# Fitting a nanobody to a DUF771 protein

A tryptophan, carrying the largest side chain of the standard amino acids, sits on a strand of the DUF771 domain-containing protein from Sporolactobacillus. That protein was the target for a 122-residue nanobody, the binder in this account.

The target sequence: MPDVQVIVDNQFLAQEVDKVIGQRLSDMGVGTYWTMQRLEYETGHKRDWIKDHILSDPALFREPRPIAKIVKGQWLFRAKGMSEHLDKLFDQL

The starting binder: QVQLVESGGGVVQAGGSLRLSCAASGSGFSVLIFAWYRQAPGNVRRLVAAIGKSKSKTNYEDSVRGRFTISRDNAENTVSLQMNSLKPEDTAIYYCNVLEVFDGDIPGERSWGQGTQVTVSS

Predicted structure:
Amino acid sequence: MPDVQVIVDNQFLAQEVDKVIGQRLSDMGVGTYWTMQRLEYETGHKRDWIKDHILSDPALFREPRPIAKIVKGQWLFRAKGMSEHLDKLFDQL
Amino acid sequence: QVQLVESGGGVVQAGGSLRLSCAASGSGFSVLIFAWYRQAPGNVRRLVAAIGKSKSKTNYEDSVRGRFTISRDNAENTVSLQMNSLKPEDTAIYYCNVLEVFDGDIPGERSWGQGTQVTVSS
């Protein structure tokens, strides 16, 4: 039988890669975490502003369940904890 | 890479006070959060106190709250820990470190100094 060559849409391939990564992260309990890119989206600010105005708060690092940490060179944030923290910052305006 | 030098440890009787100091050096960075950690024999290193860029933003381990005061000097890139009402359970090697200092998206590797021994005798 002849081989079928399929030109995979780049968007479709990206979606399949994201699905596999999401499943692996969910298996590790990481699916409830935000990255810095998500925090930029949620706040409407760029990384440097977030570092100076949000990540400069030591409450984010309180043991035993820190809201923020760095894993292998990347920021990770607990989505629920960070959302609550941002709500508190908003209330203080 | 951030270099950290702790000082001010020593032997003190229970109820006494000590002030620890730490200088951070390195090029091209500003420290977002200074922190003090301690490690008692046989235990993991644990966070004791942290202070953010705004000096009013502080956090303390529950067991030291009200007794220890963290402060920083942003111009000198130094952090201090005033320890009052010391108890034997405060005996540990104390280390300072930075919770975050970054250039771009890649965090700098943190290194630990030698620490400074605090011994509280009863």

Each round made a pair of mutations in the best design so far, called the reference. All structures and changes in binding were computed predictions, and none was checked by experiment. Residues are numbered sequentially along each chain, not by an antibody scheme, and every mutation is in the binder.

## The CDR1 and CDR2 loops

In round 1, with Lys53Leu and Lys57Gln, the binder was predicted to hold the target less firmly. Both mutations removed a positive charge from CDR2. Neither the start nor the variant could be placed reliably on the target, so no contact explained the decline.

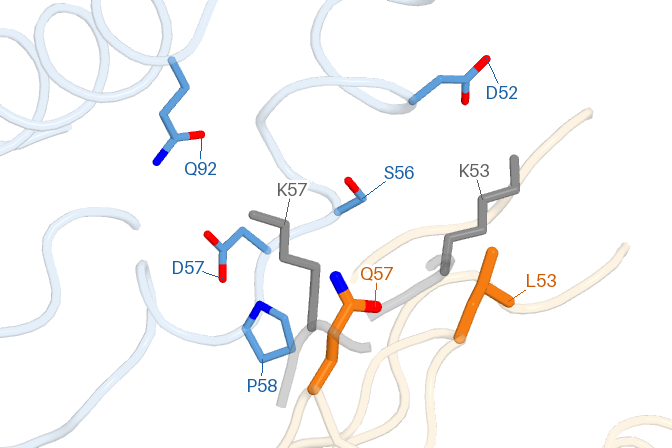
Lys53Leu and Lys57Gln, with old side chains in gray, new ones in orange, and target residues including Asp52, Ser56 and Asp57 in blue. Dashes in these pictures mark polar contacts in a single prediction; the description keeps to bonds found in a majority of the models.

With Ser30Asp and Leu32Ile installed in round 2, the binder was expected to prove about equivalent. CDR1 gained a negative charge and a differently branched hydrophobic side chain, but the binding geometry remained uncertain. The start stayed as the reference.

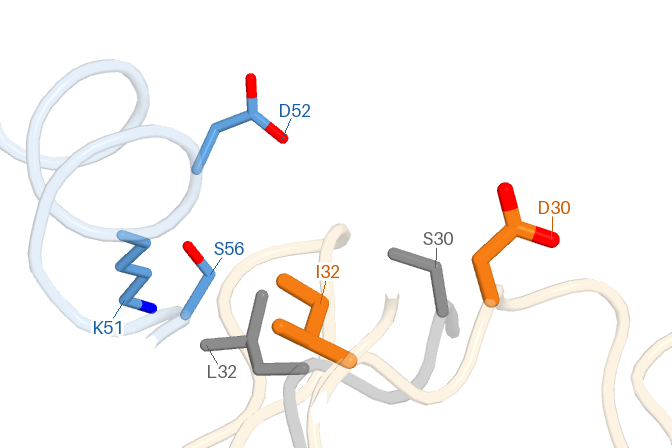
Ser30Asp and Leu32Ile, shown with target Lys51, Asp52 and Ser56.

Round 3's pairing of Ser30Asp and Lys57Gln was predicted to be unfavorable for binding. Again there were no dependable contacts to read. Both declines so far included Lys57Gln, which suggested, without proving, that this CDR2 lysine was useful.

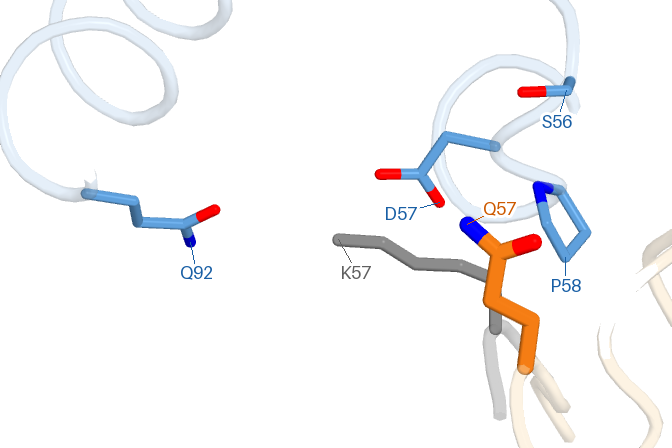
Lys57Gln, shown with target Ser56, Asp57, Pro58 and Gln92.

## The loops and the target's helical surface

Following Thr58Ile and Arg110Phe in round 4, the complex showed greatly improved predicted binding, and the binder took up a well-defined position. In CDR3, the new Phe110 rested against target Phe61, while Ile58 in CDR2 made no consistent contact.

An aromatic ring can cover a nonpolar patch without the cost of burying arginine's charge. That made Phe110 the likelier contributor, although the two mutations were not separated. Both were carried forward.

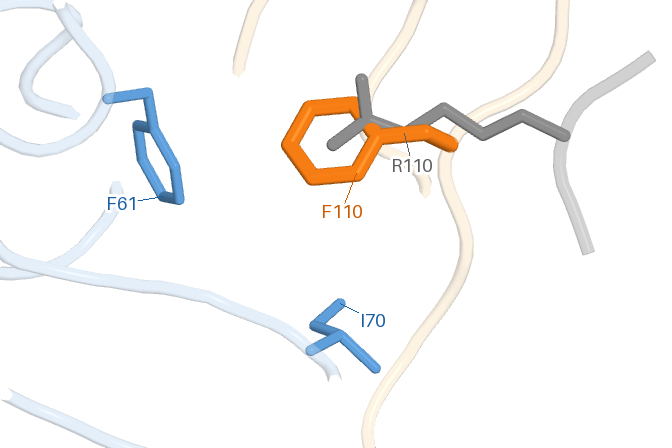
Arg110Phe beside target Phe61 and Ile70, with the earlier binder superimposed on the variant's pose.

With Ile51Tyr and Phe110Ser in round 5, the modelled binder held the target far less firmly and lost its defined placement. Serine was probably too small and polar to replace the ring against target Phe61. Binder Ile51 in CDR2 had only grazed target Pro58, but a bulky tyrosine there could also have disturbed the loop.

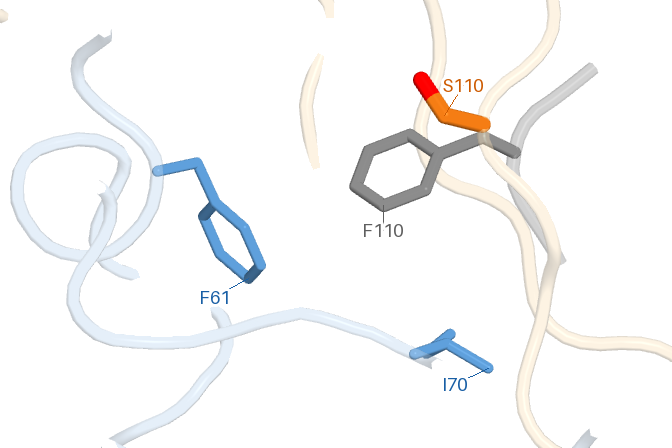
Phe110Ser, shown with target Phe61 and Ile70.

With Leu32His and Gly104Asp installed in round 6, the binder was expected to prove far inferior. Its Leu32 had lain against target Lys51, Leu55 and Ser56, and the backbone of its Gly104, in CDR3, had hydrogen-bonded to target Asp48 and Lys51. The variant had no reliable placement. Histidine may have been too polar for the first site, while aspartate risked repulsion from target Asp48 at the second.

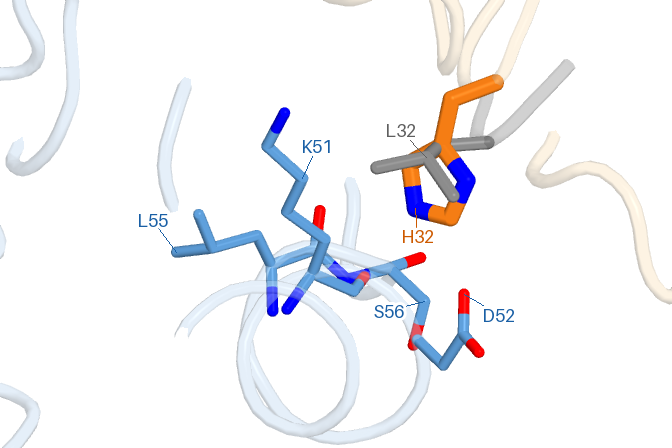
Leu32His, shown with target Lys51, Asp52, Leu55 and Ser56.

In round 7, Asp103Leu with Phe110Tyr was computed to be strongly unfavorable. Binder Asp103 had sat near the similarly charged target Asp48, yet any relief from removing it was outweighed, and no clear binding geometry survived. Tyrosine's hydroxyl may have suited the contact with target Phe61 poorly, or leucine may have altered CDR3.

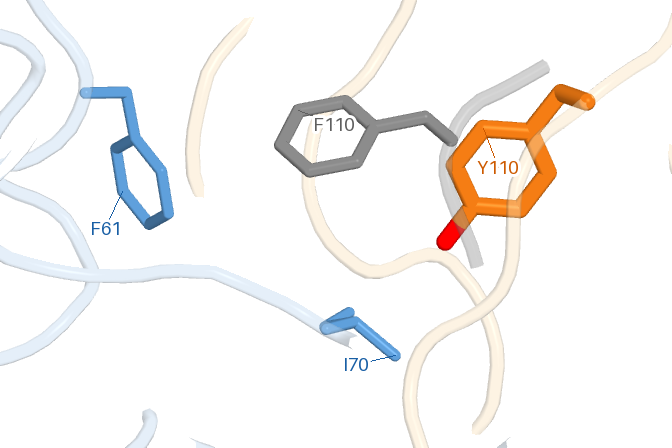
Phe110Tyr beside target Phe61 and Ile70, with the variant superimposed on the earlier design's pose.

Following Ala50Trp and Lys57Trp in round 8, the modelled complex showed severely impaired binding. In CDR2, Ala50 had nestled against target Pro58 and Lys57 against target Asp57. The variant could not be positioned with confidence. Two tryptophans plausibly crowded this surface, and one also removed a positive charge from beside an acidic residue.

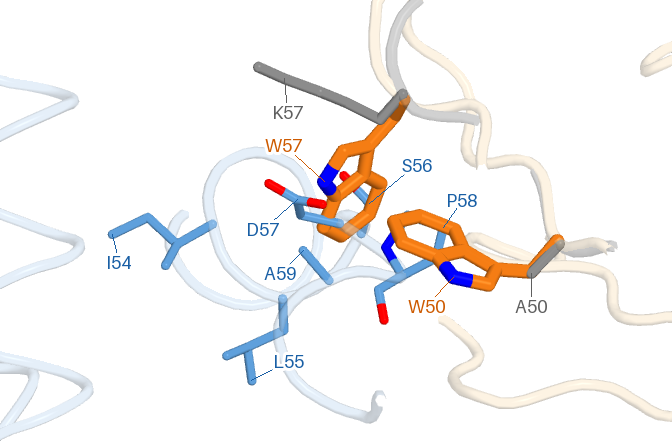
Ala50Trp and Lys57Trp along target residues Ile54 to Ala59, with the variant superimposed on the earlier design's pose.

## Around target Lys51, Ser56 and Pro58

With Leu32Ile and Ile106Gly in round 9, the binder was predicted to hold the target more firmly. Its Ile32 kept leucine's contacts with target Leu55 and Ser56 but not with Lys51. In CDR3, Gly106 made the same backbone hydrogen bond to target Lys51 that isoleucine had made.

These contacts did not explain the gain, though glycine may have let the loop bend with less strain. Leu32Ile had also appeared in the neutral round 2, with a different partner and background. This time both mutations entered the reference.

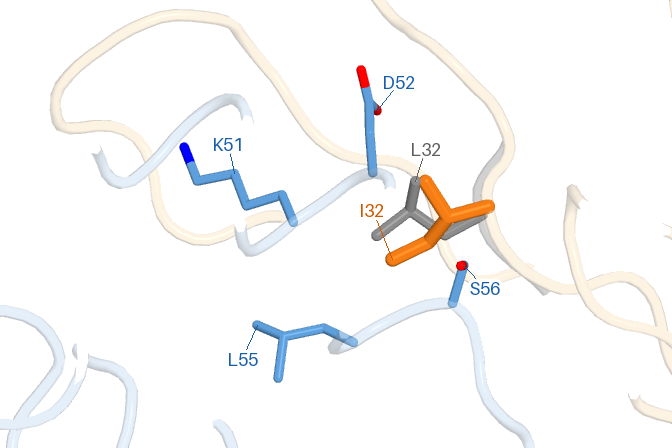
Leu32Ile, shown with target Lys51, Asp52, Leu55 and Ser56.

With Gly52Glu and Phe102Asn installed in round 10, the binder was expected to prove much poorer, and its placement became uncertain. Its Gly52, in CDR2, had just brushed target Ser56 and Pro58, where there may have been little room for glutamate. Its Phe102, in CDR3, had bonded to target Lys51 through the backbone, so any harm from asparagine was probably indirect.

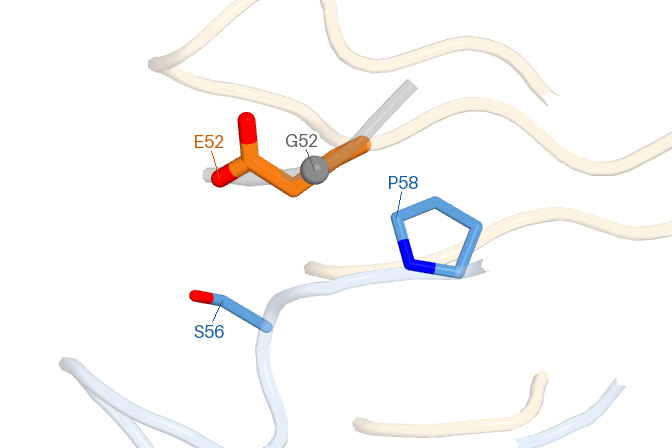
Gly52Glu, shown with target Ser56 and Pro58.

Round 11's Asn59Gln and Val101Asp were predicted to be highly unfavorable together. In CDR2, Gln59 preserved the hydrogen bond to target Arg62 and added contact with target Pro58 and Ala59. In CDR3, Asp101 still lay against target Lys51 and now formed a salt bridge with it, but also came close to the negative target Asp48.

Elsewhere, binder Ile32 lost touch with target Leu55, binder Phe102 lost its bond to target Lys51, and binder Asp103 no longer sat near target Asp48. The new charge may have shifted the loops at a cost greater than the salt bridge repaid.

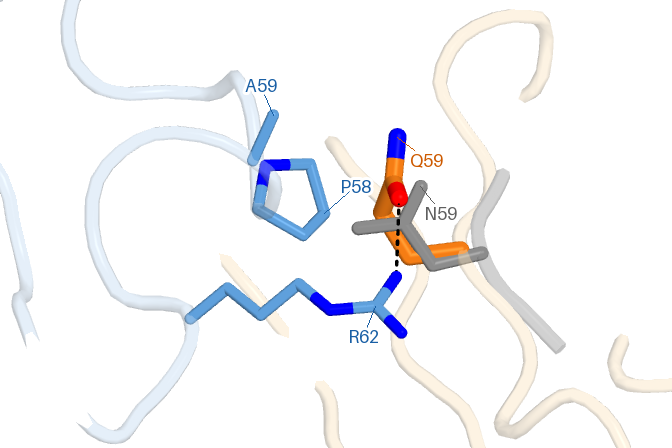
Asn59Gln, shown with target Pro58, Ala59 and Arg62.

Following Asp103Asn and Gly104Leu in round 12, the complex showed sharply impaired predicted binding. The like-charge pairing with target Asp48 disappeared, but so did the backbone bonds from binder position 104 to target Asp48 and Lys51. Neither new residue made a lasting contact.

Binder Ile32, Asn59 and Phe102 also lost their links to target Leu55, Arg62 and Lys51, respectively. Together with round 6, this suggested that the loop's shape relied on glycine at 104, although a role for Asp103 remained possible.

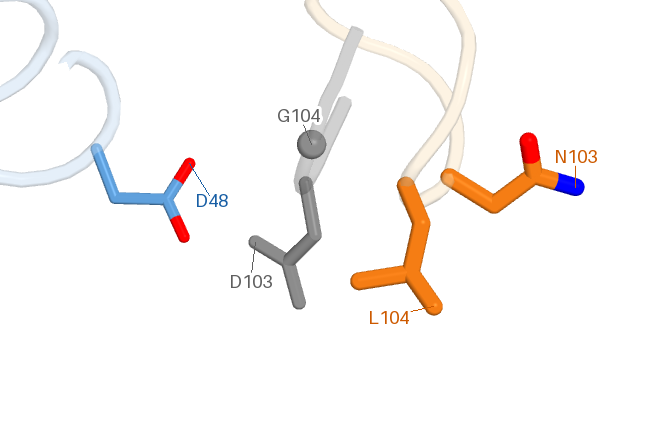
Asp103Asn and Gly104Leu, shown with target Asp48.

With Lys57Arg and Phe102Tyr in round 13, the modelled binder held the target about as firmly as before. Its Arg57 stayed against target Asp57, adding a salt bridge there and a hydrogen bond to target Gln92. Its Tyr102 kept the backbone bond to target Lys51. Polar contacts compete with water, which may be why the additions brought no clear gain. The reference was unchanged.

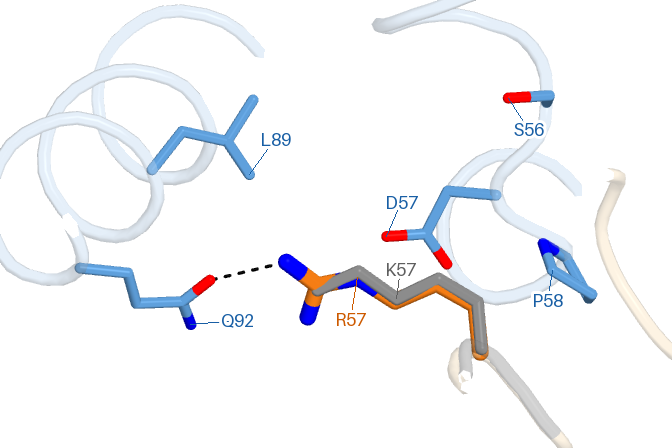
Lys57Arg, shown with target residues including Asp57 and Gln92.

With Ile33Pro and Asn59Lys installed in round 14, the binder was expected to prove far inferior, with no dependable position on the target. Its Ile33, in CDR1, had spanned target Ser56, Pro58 and Phe61, and proline would both shorten that reach and constrain the backbone. Lysine, meanwhile, replaced a hydrogen-bond partner of target Arg62 with a potentially repelling charge.

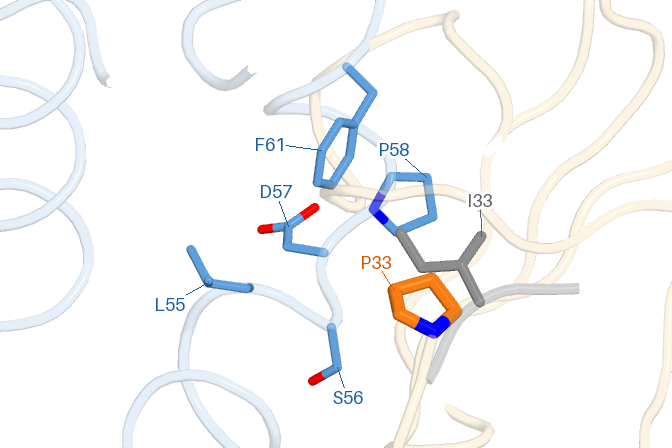
Ile33Pro near target Ser56, Pro58 and Phe61, with the variant superimposed on the earlier design's pose.

## Between the target's helices and Trp75

In round 15, Ser30Asp with Pro107Ser was predicted to be favorable for binding. Binder Ser30 had made no stable contact, whereas Asp30 lay against target Lys51 and formed a salt bridge with it, despite the nearby target Asp52. In CDR3, Pro107 had touched target Ile70, Gly73, Gln74 and Trp75, with a backbone bond to the last. Ser107 touched only Gly73.

The surrounding loop changed partners. Backbone bonds appeared from binder Asp105 to target Arg47 and from binder Gly106 to target Trp75, while those from binder Phe102 to target Lys51 and binder Gly104 to target Asp48 vanished. Binder Asp103 left the vicinity of target Asp48, and binder Lys53 came near target Lys51.

The salt bridge, the rearrangement or both could have helped. Ser30Asp had come with no gain in rounds 2 and 3, perhaps because those binders lacked a settled position. Both mutations were carried forward.

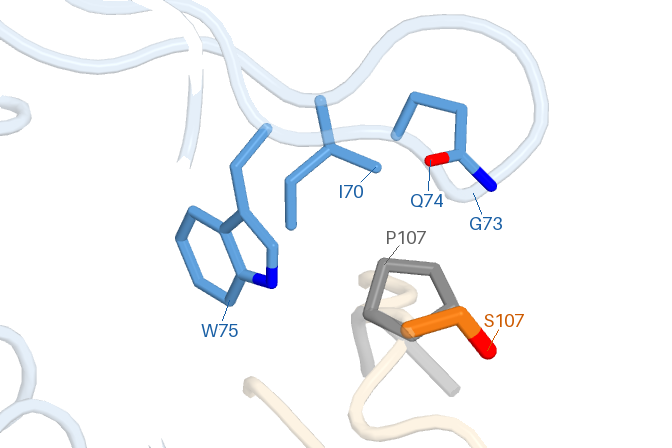
Pro107Ser, shown with target Ile70, Gly73, Gln74 and Trp75.

Following Ile32Leu and Phe110Arg in round 16, the modelled complex showed greatly impaired binding. Both restored starting residues. In the reference, Ile32 now touched target Lys51, Leu55 and Ser56, and leucine exchanged Ser56 for Trp75. Binder Phe110 had covered target Phe61 and Ile70, whereas arginine scarcely reached Phe61. Binder Lys53 also ceased to sit near target Lys51. Lost aromatic packing seemed the likeliest cause, consistent with rounds 4 and 5.

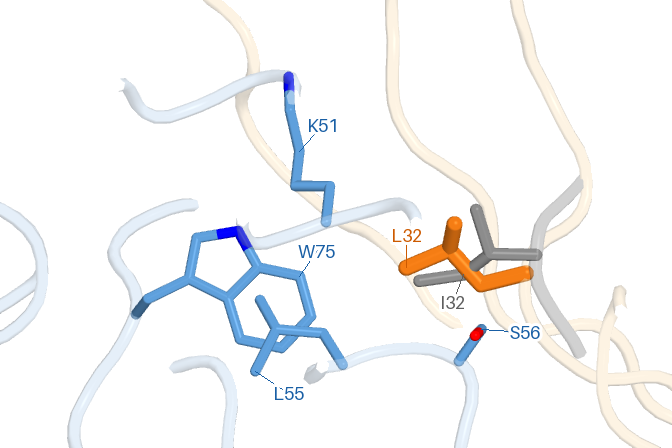
Ile32Leu, shown with target Lys51, Leu55, Ser56 and Trp75.

With Phe34Met and Lys53Leu in round 17, the binder was predicted to hold the target about as firmly. Position 34 in CDR1 made no regular contact with either side chain. Binder Lys53 had formed a salt bridge with target Asp52 while sitting near the positive target Lys51, and leucine instead leaned on target Ser56. Binder Asp30 was also no longer close to target Asp52. Lost attraction and relieved repulsion may have cancelled, and neither mutation was kept.

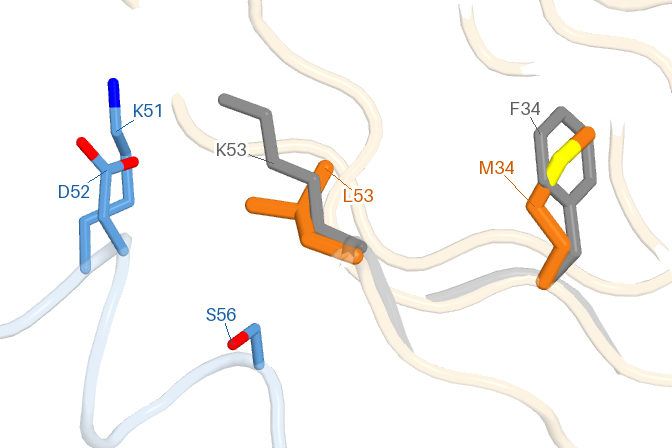
Phe34Met and Lys53Leu, shown with target Lys51, Asp52 and Ser56.

With Asp105Gly and Gly108Lys installed in round 18, the binder was expected to prove much weaker and could not be placed reliably. Both CDR3 positions had hydrogen-bonded through the main chain, Asp105 to target Arg47 and Gly108 to the backbone of target Gly73. Adding a glycine at one point and removing one at another may have changed the loop shape those bonds required.

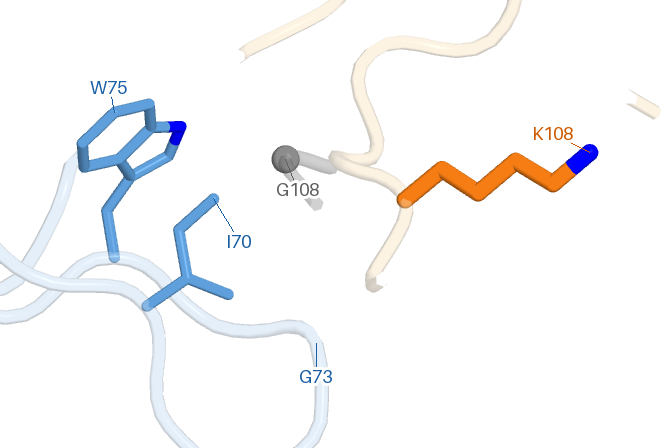
Gly108Lys, shown with target Ile70, Gly73 and Trp75.

In round 19, Gly52Ser with Leu99Tyr was computed to be strongly unfavorable, leaving the binding geometry unresolved. In CDR3, Leu99 had fitted against target Phe61 and Trp75, where a longer, rigid tyrosine may not have had room. Binder Gly52 had skimmed target Ser56 and Pro58, and as in round 10, adding a side chain there may have caused crowding.

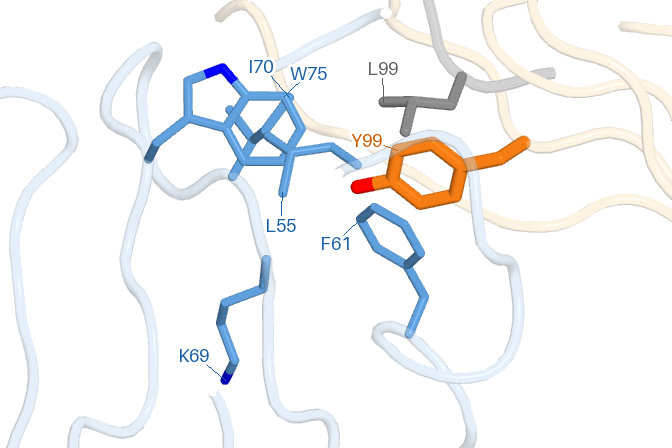
Leu99Tyr, shown with target residues including Leu55, Phe61 and Trp75.

## The interface as a whole

The best design was the reference from round 15, carrying Ser30Asp, Leu32Ile, Thr58Ile, Ile106Gly, Pro107Ser and Arg110Phe. It was predicted to bind far better than the start, through a confidently modelled interface.

Its sequence: QVQLVESGGGVVQAGGSLRLSCAASGSGFDVIIFAWYRQAPGNVRRLVAAIGKSKSKINYEDSVRGRFTISRDNAENTVSLQMNSLKPEDTAIYYCNVLEVFDGDGSGEFSWGQGTQVTVSS

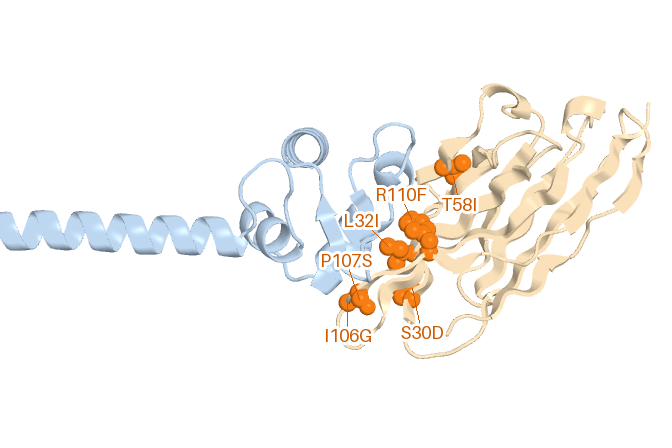
The final complex, with the target in pale blue, the binder in pale orange and side chains that differ from the start as orange spheres.

Because mutations came in pairs, preferences at single positions remained inferences. Above all, the predictions favored well-fitted hydrophobic side chains: binder Phe110 on target Phe61 and Ile70, binder Leu99 on target Phe61 and Trp75, and binder Val101 on target Lys51 and Trp75. The binder's Ile32, Ile33 and small Ala50 extended that surface over target Leu55, Ser56 and Pro58.

Around this core, the predictions favored an aspartate at binder position 30 facing target Lys51, lysine or arginine at 57 beside target Asp57, and asparagine at 59 bonding to target Arg62. They also favored a glycine-rich CDR3 able to offer backbone hydrogen bonds from positions 105, 106 and 108 to target Arg47, Trp75 and Gly73, respectively. Methionine at binder position 34, leucine at 53 and tyrosine at 102 appeared tolerated.

The predictions argued against replacing the binder's glycines at 52, 104 and 108, adding bulky rings at 50 or 99, placing proline at 33, or putting more polar side chains at 32, 101 or 110. They favored keeping the hydrophobic packing and loop shape intact over gaining a salt bridge at their expense.